# Mutating a nanobody against a bacterial MoaD/ThiS family protein

The target is a bacterial member of the MoaD/ThiS family, a group of small, ubiquitin-like proteins known as sulfur carriers.

Target sequence: MTGVKIKVKFFAYFREVFGAREKELVVEKGATLAELFKKIIETPQQEKELLAGGQLKLQVVIMINGSVVPAEALESRRLEDHSVVAIFPMMGGG

Starting nanobody (VHH): DVQLVESGGGLVQPGGSLRLSCAASGFTISNYLMGWFRQAPGKEREFIGAISHGIGLPYYAVSEKGRFTISRDNSKNTLYLQMNSLRPEDTAVYYCAAGETGDNVYSPSGYDYWGQGTLVTVSS

Folding the sequences together gives this model.
């Protein structure tokens, strides 16, 4: 039962939604981004800010260690030990 | 042709366990908010727990504090409720429900389809 340590950072209005600037947690080795979401989302209101119809909302940007993760990778992207997952809204000019 | 059918109810002694099943047809349960409610005689329908669309985040009534576990098996299109440490006050008809929008998770108003219910009696 080996865990990996993940730091989740919340930006902009997500800090209010989740009540923190960051959280550290342990997930099982090989856990996906979706499994991380199951640990950090505690209320339906938090879920609605990240997911719509079971998919990541278009306005939500997820980065792992500085690299943007495409929305379709939620159930396939696995987390490595000491990964930093950043969650912020898309700030588009357009 | 949407249908929810609960099963697994019955008579059980205090301290016992039961697993309820809800077989869904006419829709894919992972695309819906799926919930369990119960109704004791003379009382209103009470939320027990739910599991959301997609990746399936679980939500529970505060009063159920680790005694009950909701789960789903997408390959069998079936929702489950594992109930442990049962007490006489758990005696009720248990209902499975499905919600299209995913709103109002804790309220019956969030659910559009309901099963007929399965009776759970907890008594010596």
């Amino acid at each position: 039962m080996t865990g990996v340590k993940i730091k989740v950072k919340f930006f902009a209005y997500f800090r209010e939604v989740f009540g923190a600037r960051e959280k550290e947690l342990v997930v099982e080795k090989g856990a996906t981004l979706a499994e991380l979401f199951k640990k950090i989302i505690e209320t339906p209101q938090q879920e609605k800010e990240l997911l719509a119809g079971g998919q990541l909302k278009l306005q939500v940007v997820i980065m792992i260690n500085g690299s943007v993760v495409p929305a379709e990778a939620l159930e396939s992207r696995r987390l490595e030990d000491h990964s930093v997952v950043a969650i912020f809204p898309m700030m588009g000019g357009g | 042709d949407v249908q929810l059918v609960e099963s697994g109810g019955g008579l059980v002694q205090p301290g016992g366990s039961l697993r309820l099943s809800c077989a869904a047809s006419g829709f894919t349960i992972s695309n819906y908010l799926m919930g369990w409610f119960r109704q004791a005689p003379g009382k209103e329908r009470e939320f027990i727990g739910a599991i959301s669309h997609g990746i399936g985040l679980p939500y529970y009534a505060v009063s159920e504090k680790g005694r009950f576990t909701i789960s789903r098996d997408n390959s069998k299109n079936t929702l489950y409720l594992q109930m442990n440490s049962l007490r006489p006050e758990d005696t009720a008809v248990y209902y499975c429900a499905a919600g299209e929008t995913g709103d109002n998770v804790y309220s019956p108003s969030g659910y559009d389809y309901w099963g007929q219910g399965t009776l759970v009696t907890v008594s010596s």

The target site combines helical residues (A34, F37, K38, P44, E47 and K48) with loop residues (I41, E42, T43, L51, G53, G54 and E75). The starting nanobody met it through CDR2 and CDR3. Numbering runs sequentially along each chain, without an antibody scheme.

Every structure and binding outcome here comes from computational prediction, and none was measured. Each mutant was built on the best design so far and compared with it.

## G54N/I55D

The CDR2 pair G54N/I55D made predicted binding much weaker. The nanobody's I55 had nestled against target A34, K38, L51 and E75, with a backbone hydrogen bond to K38, while its G54 only grazed the target's own G54. The mutant could not be placed reliably. Aspartate is plausibly a poor match for a partly hydrophobic patch beside a glutamate, though G54N may share the blame.

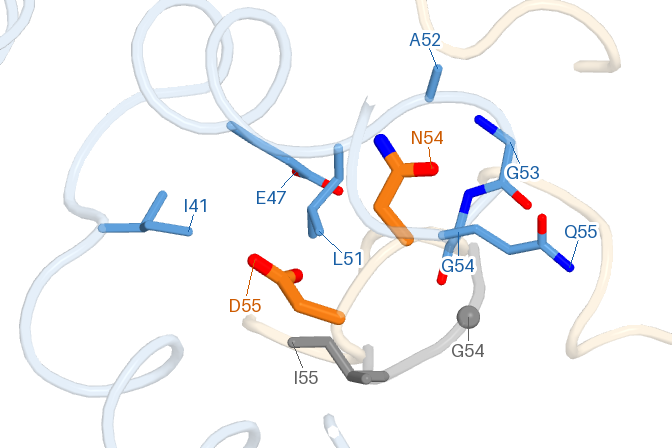
I55D and G54N laid onto the earlier pose near target I41, E47, L51 and G54, with old side chains in gray, new ones in orange and target residues in blue. Throughout, dashed lines are the polar contacts of just the one model drawn; the discussion ignores those that don't recur across predictions.

## G56E/Y59G

With G56E/Y59G, also in CDR2, the modelled interaction got much weaker. Nanobody Y59 had rested on target T43 and P44 and hydrogen-bonded to both E47 and the T43 backbone, whereas G56 only brushed target K38. No dependable pose emerged. Glycine removes both the ring and the hydroxyl of tyrosine, a likely cost, but this pair cannot separate the two mutations.

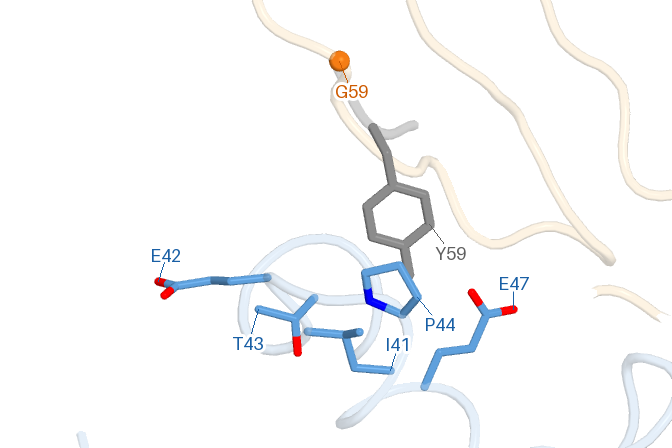
Y59G superimposed on the earlier pose, with target I41, E42, T43, P44 and E47.

## Y106N

Predicted binding was weaker after Y106N in CDR3. The tyrosine had lain against target P44, and with asparagine the nanobody's placement became uncertain. Aromatic rings pair well with proline, and a small polar amide probably could not supply the same surface.

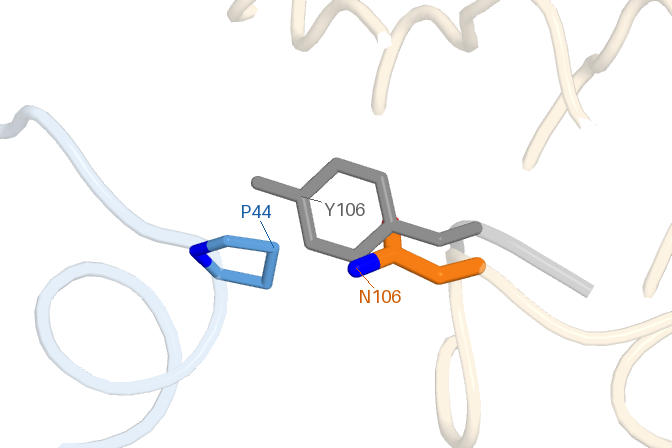
Y106N beside target P44.

## G54Y/Y59I

Combining G54Y and Y59I in CDR2 gave much weaker predicted binding. No convincing complex was modelled. Isoleucine is hydrophobic, but its side chain cannot make the hydrogen bonds that Y59 made to target T43 and E47. A bulky tyrosine at nanobody position 54 may also have crowded the target loop around G54.

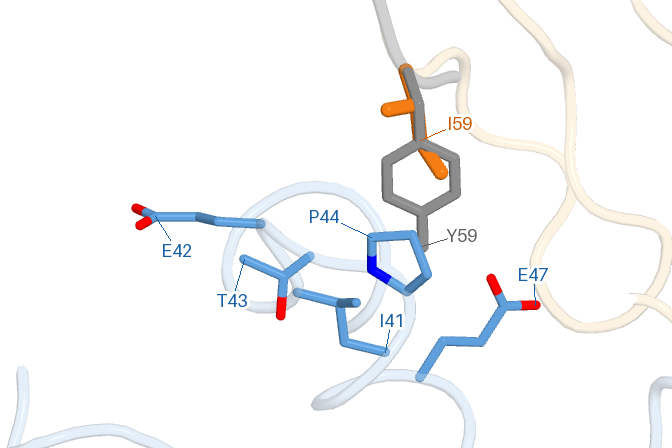
Y59I overlaid on the earlier pose, among target I41, E42, T43, P44 and E47.

## S30R/H53P

With S30R/H53P, the modelled interaction got stronger. In CDR1, S30 had made no lasting contact, while the longer, positively charged arginine formed a salt bridge with target E75. In CDR2, P53 skimmed target E47, G53 and G54 just as histidine had.

The salt bridge is the visible gain, but proline could also have helped by stiffening the loop, so neither mutation takes sole credit. Both were carried forward.

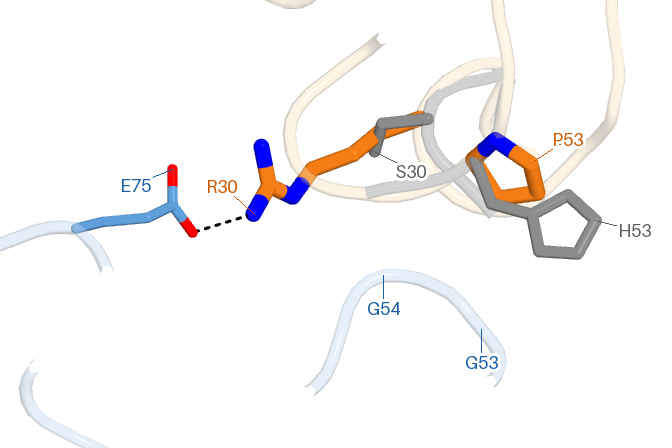
H53P and S30R with target G53, G54 and E75.

## L57M/Y106M

The mutant L57M/Y106M had much weaker predicted binding than the best design so far. In CDR2, M57 kept leucine's contacts with target K38, I41 and E47. In CDR3, M106 lost tyrosine's hold on target P44. That loss agrees with Y106N in suggesting that the proline wants a ring beside it, although a more flexible side chain at 57 may have cost something too.

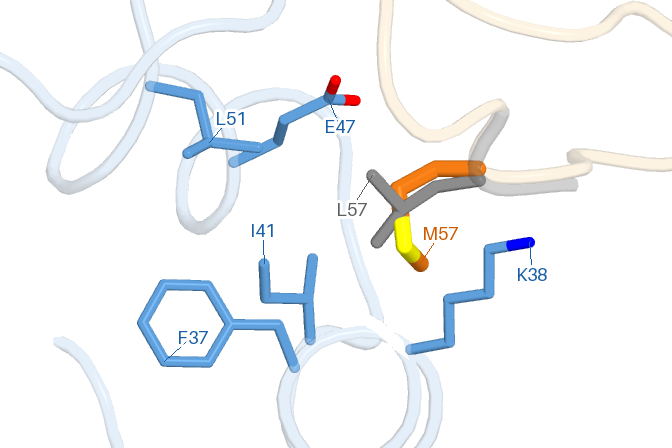
L57M among target F37, K38, I41, E47 and L51.

## Y59R

On its own, Y59R made the modelled interaction much weaker. In the best design so far, this tyrosine lay across target E42, T43 and P44 and retained both hydrogen bonds. Arginine might look like a good partner for the nearby glutamates, yet the mutant had no trustworthy pose. Positive charge apparently could not replace the ring's fit.

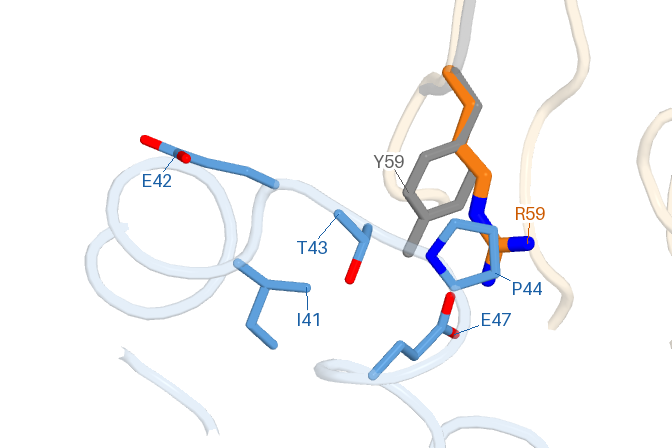
Y59R placed on the earlier pose, with target I41, E42, T43, P44 and E47.

## R30K/D103F

Predicted binding got weaker with R30K/D103F. Lysine preserved the CDR1 salt bridge to target E75. In CDR3, phenylalanine leaned on target K48, where aspartate had formed a salt bridge. Trading that charge pair for nonpolar contact is a plausible cause, but lysine may also be an imperfect substitute for arginine.

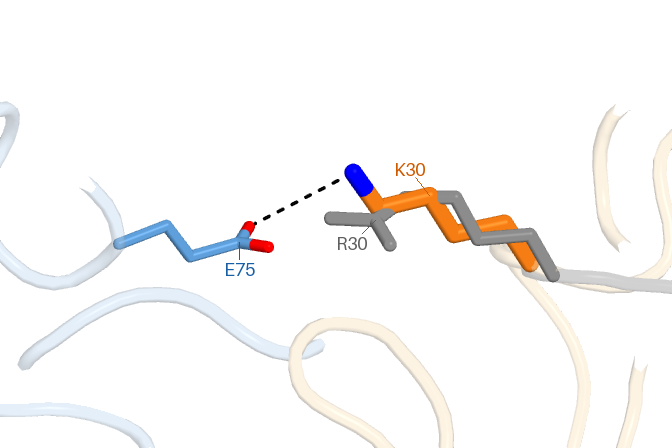
R30K next to target E75.

## Y59L

Y59L left predicted binding much weaker. The nanobody no longer had a well-defined position on the target. Leucine offers hydrophobic bulk, but it has neither a flat ring to set against target T43 and P44 nor a polar group for E47. Hydrophobicity alone seems insufficient here.

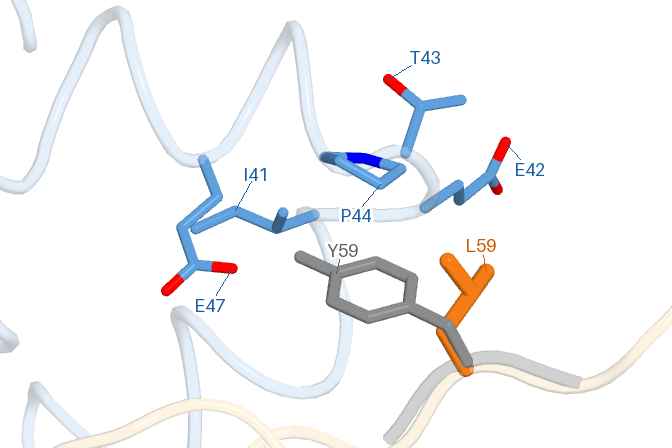
Y59L laid onto the earlier pose beside target I41, E42, T43, P44 and E47.

## G54S

The modelled interaction was weaker with G54S in the nanobody's CDR2. Glycine had only grazed target G53 and G54, while serine hydrogen-bonded to the backbone of the first and pressed against the second. These added contacts do not explain the result. The loop may favor a backbone shape that glycine adopts most easily, which would also fit the pairs containing G54N and G54Y.

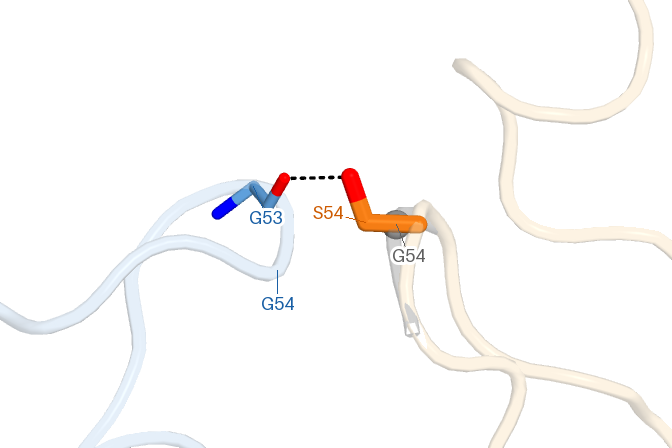
Nanobody G54S facing target G53 and G54.

## G102L

G102L in CDR3 made predicted binding stronger. Glycine had no consistent contact, whereas leucine settled against target E47 and K48. Although these residues have charged tips, their hydrocarbon stems offer a surface that leucine could plausibly cover.

Elsewhere, nanobody I55 picked up packing against target K38, and L57 lost its contact with target E47. G102L joined S30R/H53P in the best design so far.

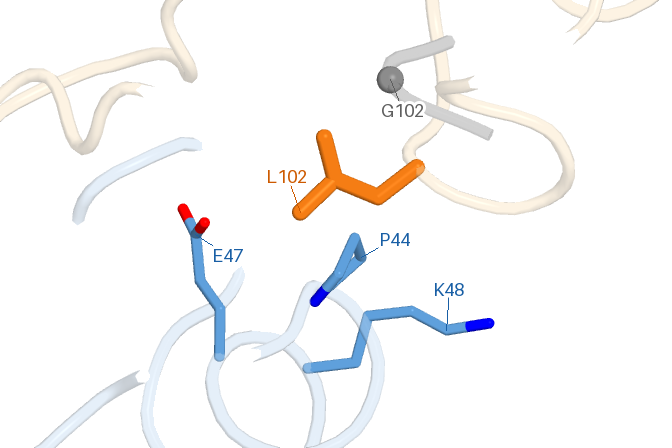
G102L with target P44, E47 and K48.

## Y59H

With Y59H, predicted binding was weaker. Histidine kept the packing against target T43 and P44 and the hydrogen bond to E47, but lost the bond to the T43 backbone. Nanobody L57 also regained contact with target E47, while I55 stopped packing against target K38.

The penalty was milder than for arginine or leucine. A polar aromatic ring seems to do part of tyrosine's job, though histidine may be too short to do all of it.

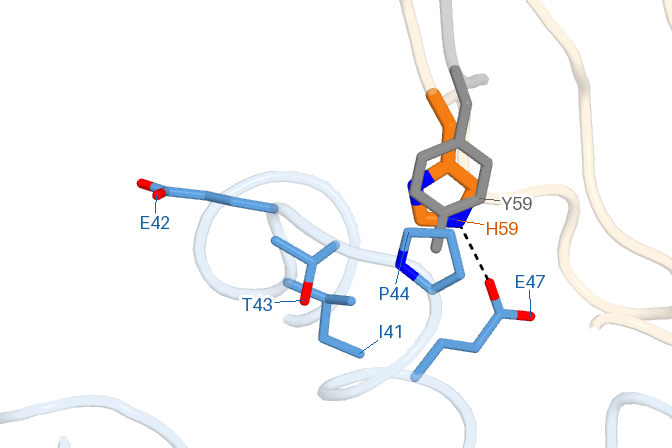
Y59H among target I41, E42, T43, P44 and E47.

## L57I/G99N

L57I/G99N left predicted binding essentially unchanged. Isoleucine retained leucine's contacts with target K38 and I41 and added E47. Position 99 in CDR3 made no persistent contact as either glycine or asparagine. The mutations may each have been neutral or may have offset one another, and the pair was not kept.

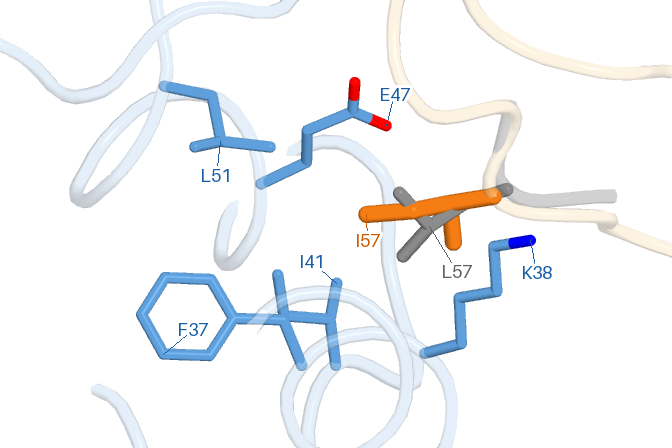
L57I with target F37, K38, I41, E47 and L51.

## Y59K

After Y59K, the modelled interaction was much weaker. As with arginine, no reliable binding geometry emerged. A flexible, positively charged chain again seemed unable to replace a ring that rested on target T43 and P44 while positioning a hydroxyl for hydrogen bonding.

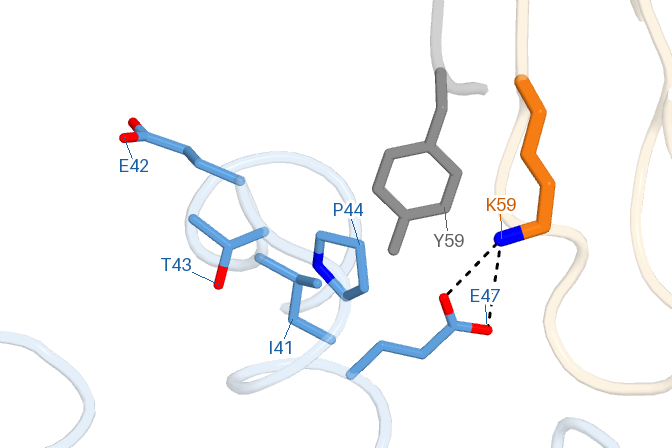
Y59K overlaid on the earlier pose, with target I41, E42, T43, P44 and E47.

## R30Y/G56W

The two aromatic mutations R30Y/G56W produced much weaker predicted binding. Tyrosine gave up the salt bridge and only brushed target E75. Tryptophan, for all its size, hardly engaged target K38 any more than glycine had. Nanobody P53 gained packing against target G53, while I55 lost target A34, suggesting that CDR2 had shifted. Either that shift or the missing charge pair could have contributed.

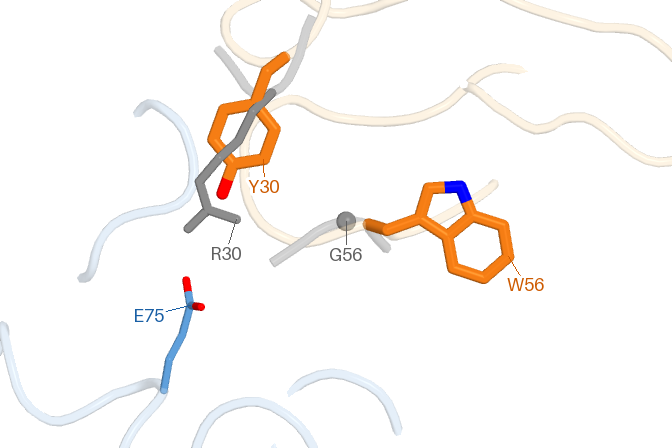
G56W and R30Y, shown with target E75.

## L57I/E100R

Predicted binding was stronger with L57I/E100R. Isoleucine again added target E47 to the contacts with K38 and I41, while nanobody I55 lost its packing against K38. In CDR3, neither glutamate nor arginine at position 100 held a stable contact with the target.

Since L57I/G99N had changed little, the charge reversal may have mattered, perhaps through longer-range electrostatics or loop shape. The contacts do not settle this, and neither mutation was tried alone. Both were carried forward.

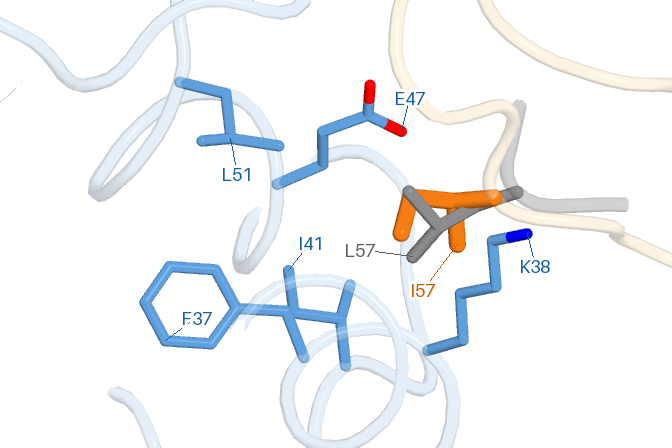
L57I beside target F37, K38, I41, E47 and L51.

## L102W

L102W made the modelled interaction much weaker. Tryptophan kept leucine's contacts with target E47 and K48 and also reached P44, while nanobody I55 gained target L74. The extra contacts leave the decline unexplained. One possibility is that the large, rigid ring strained the fit of CDR3 in a space that suited leucine.

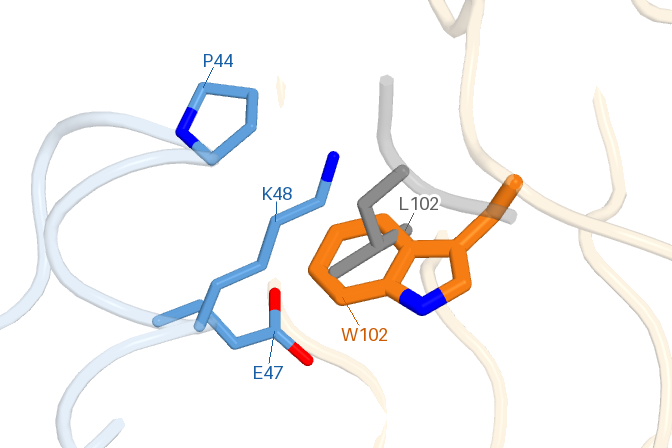
L102W against target P44, E47 and K48.

## S52Y/I55Y

For S52Y/I55Y in CDR2, predicted binding was much weaker. Nanobody S52 had hydrogen-bonded to target E47, and I55 had fitted against target A34, L51 and E75, with a backbone hydrogen bond to K38. The mutant's placement was unreliable. Two tyrosines probably overfilled this part of the interface, though their separate effects are unknown.

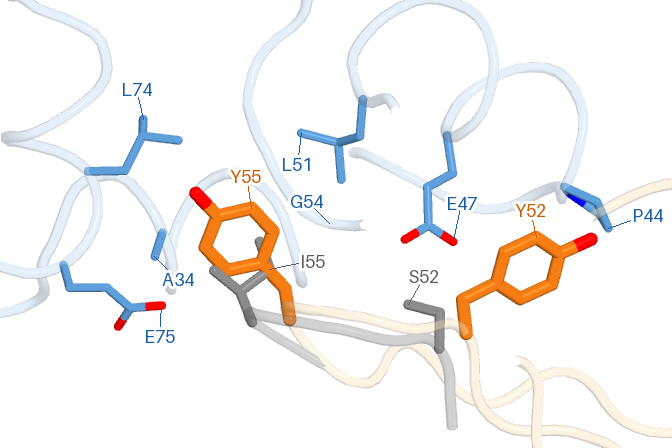
I55Y and S52Y with target A34, P44, E47, L51, G54, L74 and E75.

## The resulting design

The best design overall carried S30R/H53P/L57I/E100R/G102L. Its predicted binding was much stronger than that of the starting nanobody, and its interface was modelled with confidence.

Final sequence: DVQLVESGGGLVQPGGSLRLSCAASGFTIRNYLMGWFRQAPGKEREFIGAISPGIGIPYYAVSEKGRFTISRDNSKNTLYLQMNSLRPEDTAVYYCAAGRTLDNVYSPSGYDYWGQGTLVTVSS

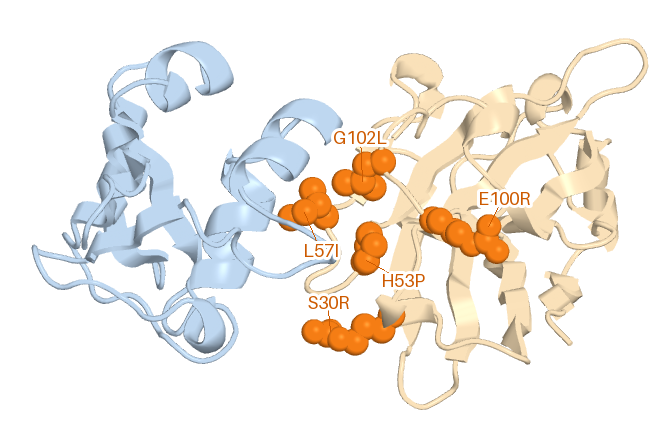
The whole final complex, with the target in pale blue, the nanobody in pale orange and side chains that differ from the start as orange spheres.

## What this target wants from a binder

The predictions favored a closely fitted CDR2, with the clearest preference for tyrosine at nanobody position 59. Its ring lay against target T43 and P44, and it hydrogen-bonded to E47 and the T43 backbone. Around it, the favored design had a small polar S52 bonding to target E47, a hydrophobic I55 against target A34, L51 and E75, and a branched aliphatic residue at 57 against target K38 and I41. It also had proline at 53 and glycines at 54 and 56, although of these supporting positions only 54 was tested alone.

In CDR3, the models favored a medium-sized hydrophobic leucine at 102 over target E47 and K48, and an aromatic Y106 alongside V105 at target P44. Two salt bridges completed the interface, from nanobody R30 to target E75 and from nanobody D103 to target K48. Support for those charges, and for R100, came only from paired mutations.

The predictions argued against replacing nanobody Y59 or Y106, adding a side chain at 54, or enlarging 102 to tryptophan. More tentatively, they disfavored acidic or bulky aromatic residues at 55 and 56, and extra bulk at 52. Added contact was no guarantee of stronger predicted binding: both G54S and L102W touched more of the target and weakened the modelled interaction.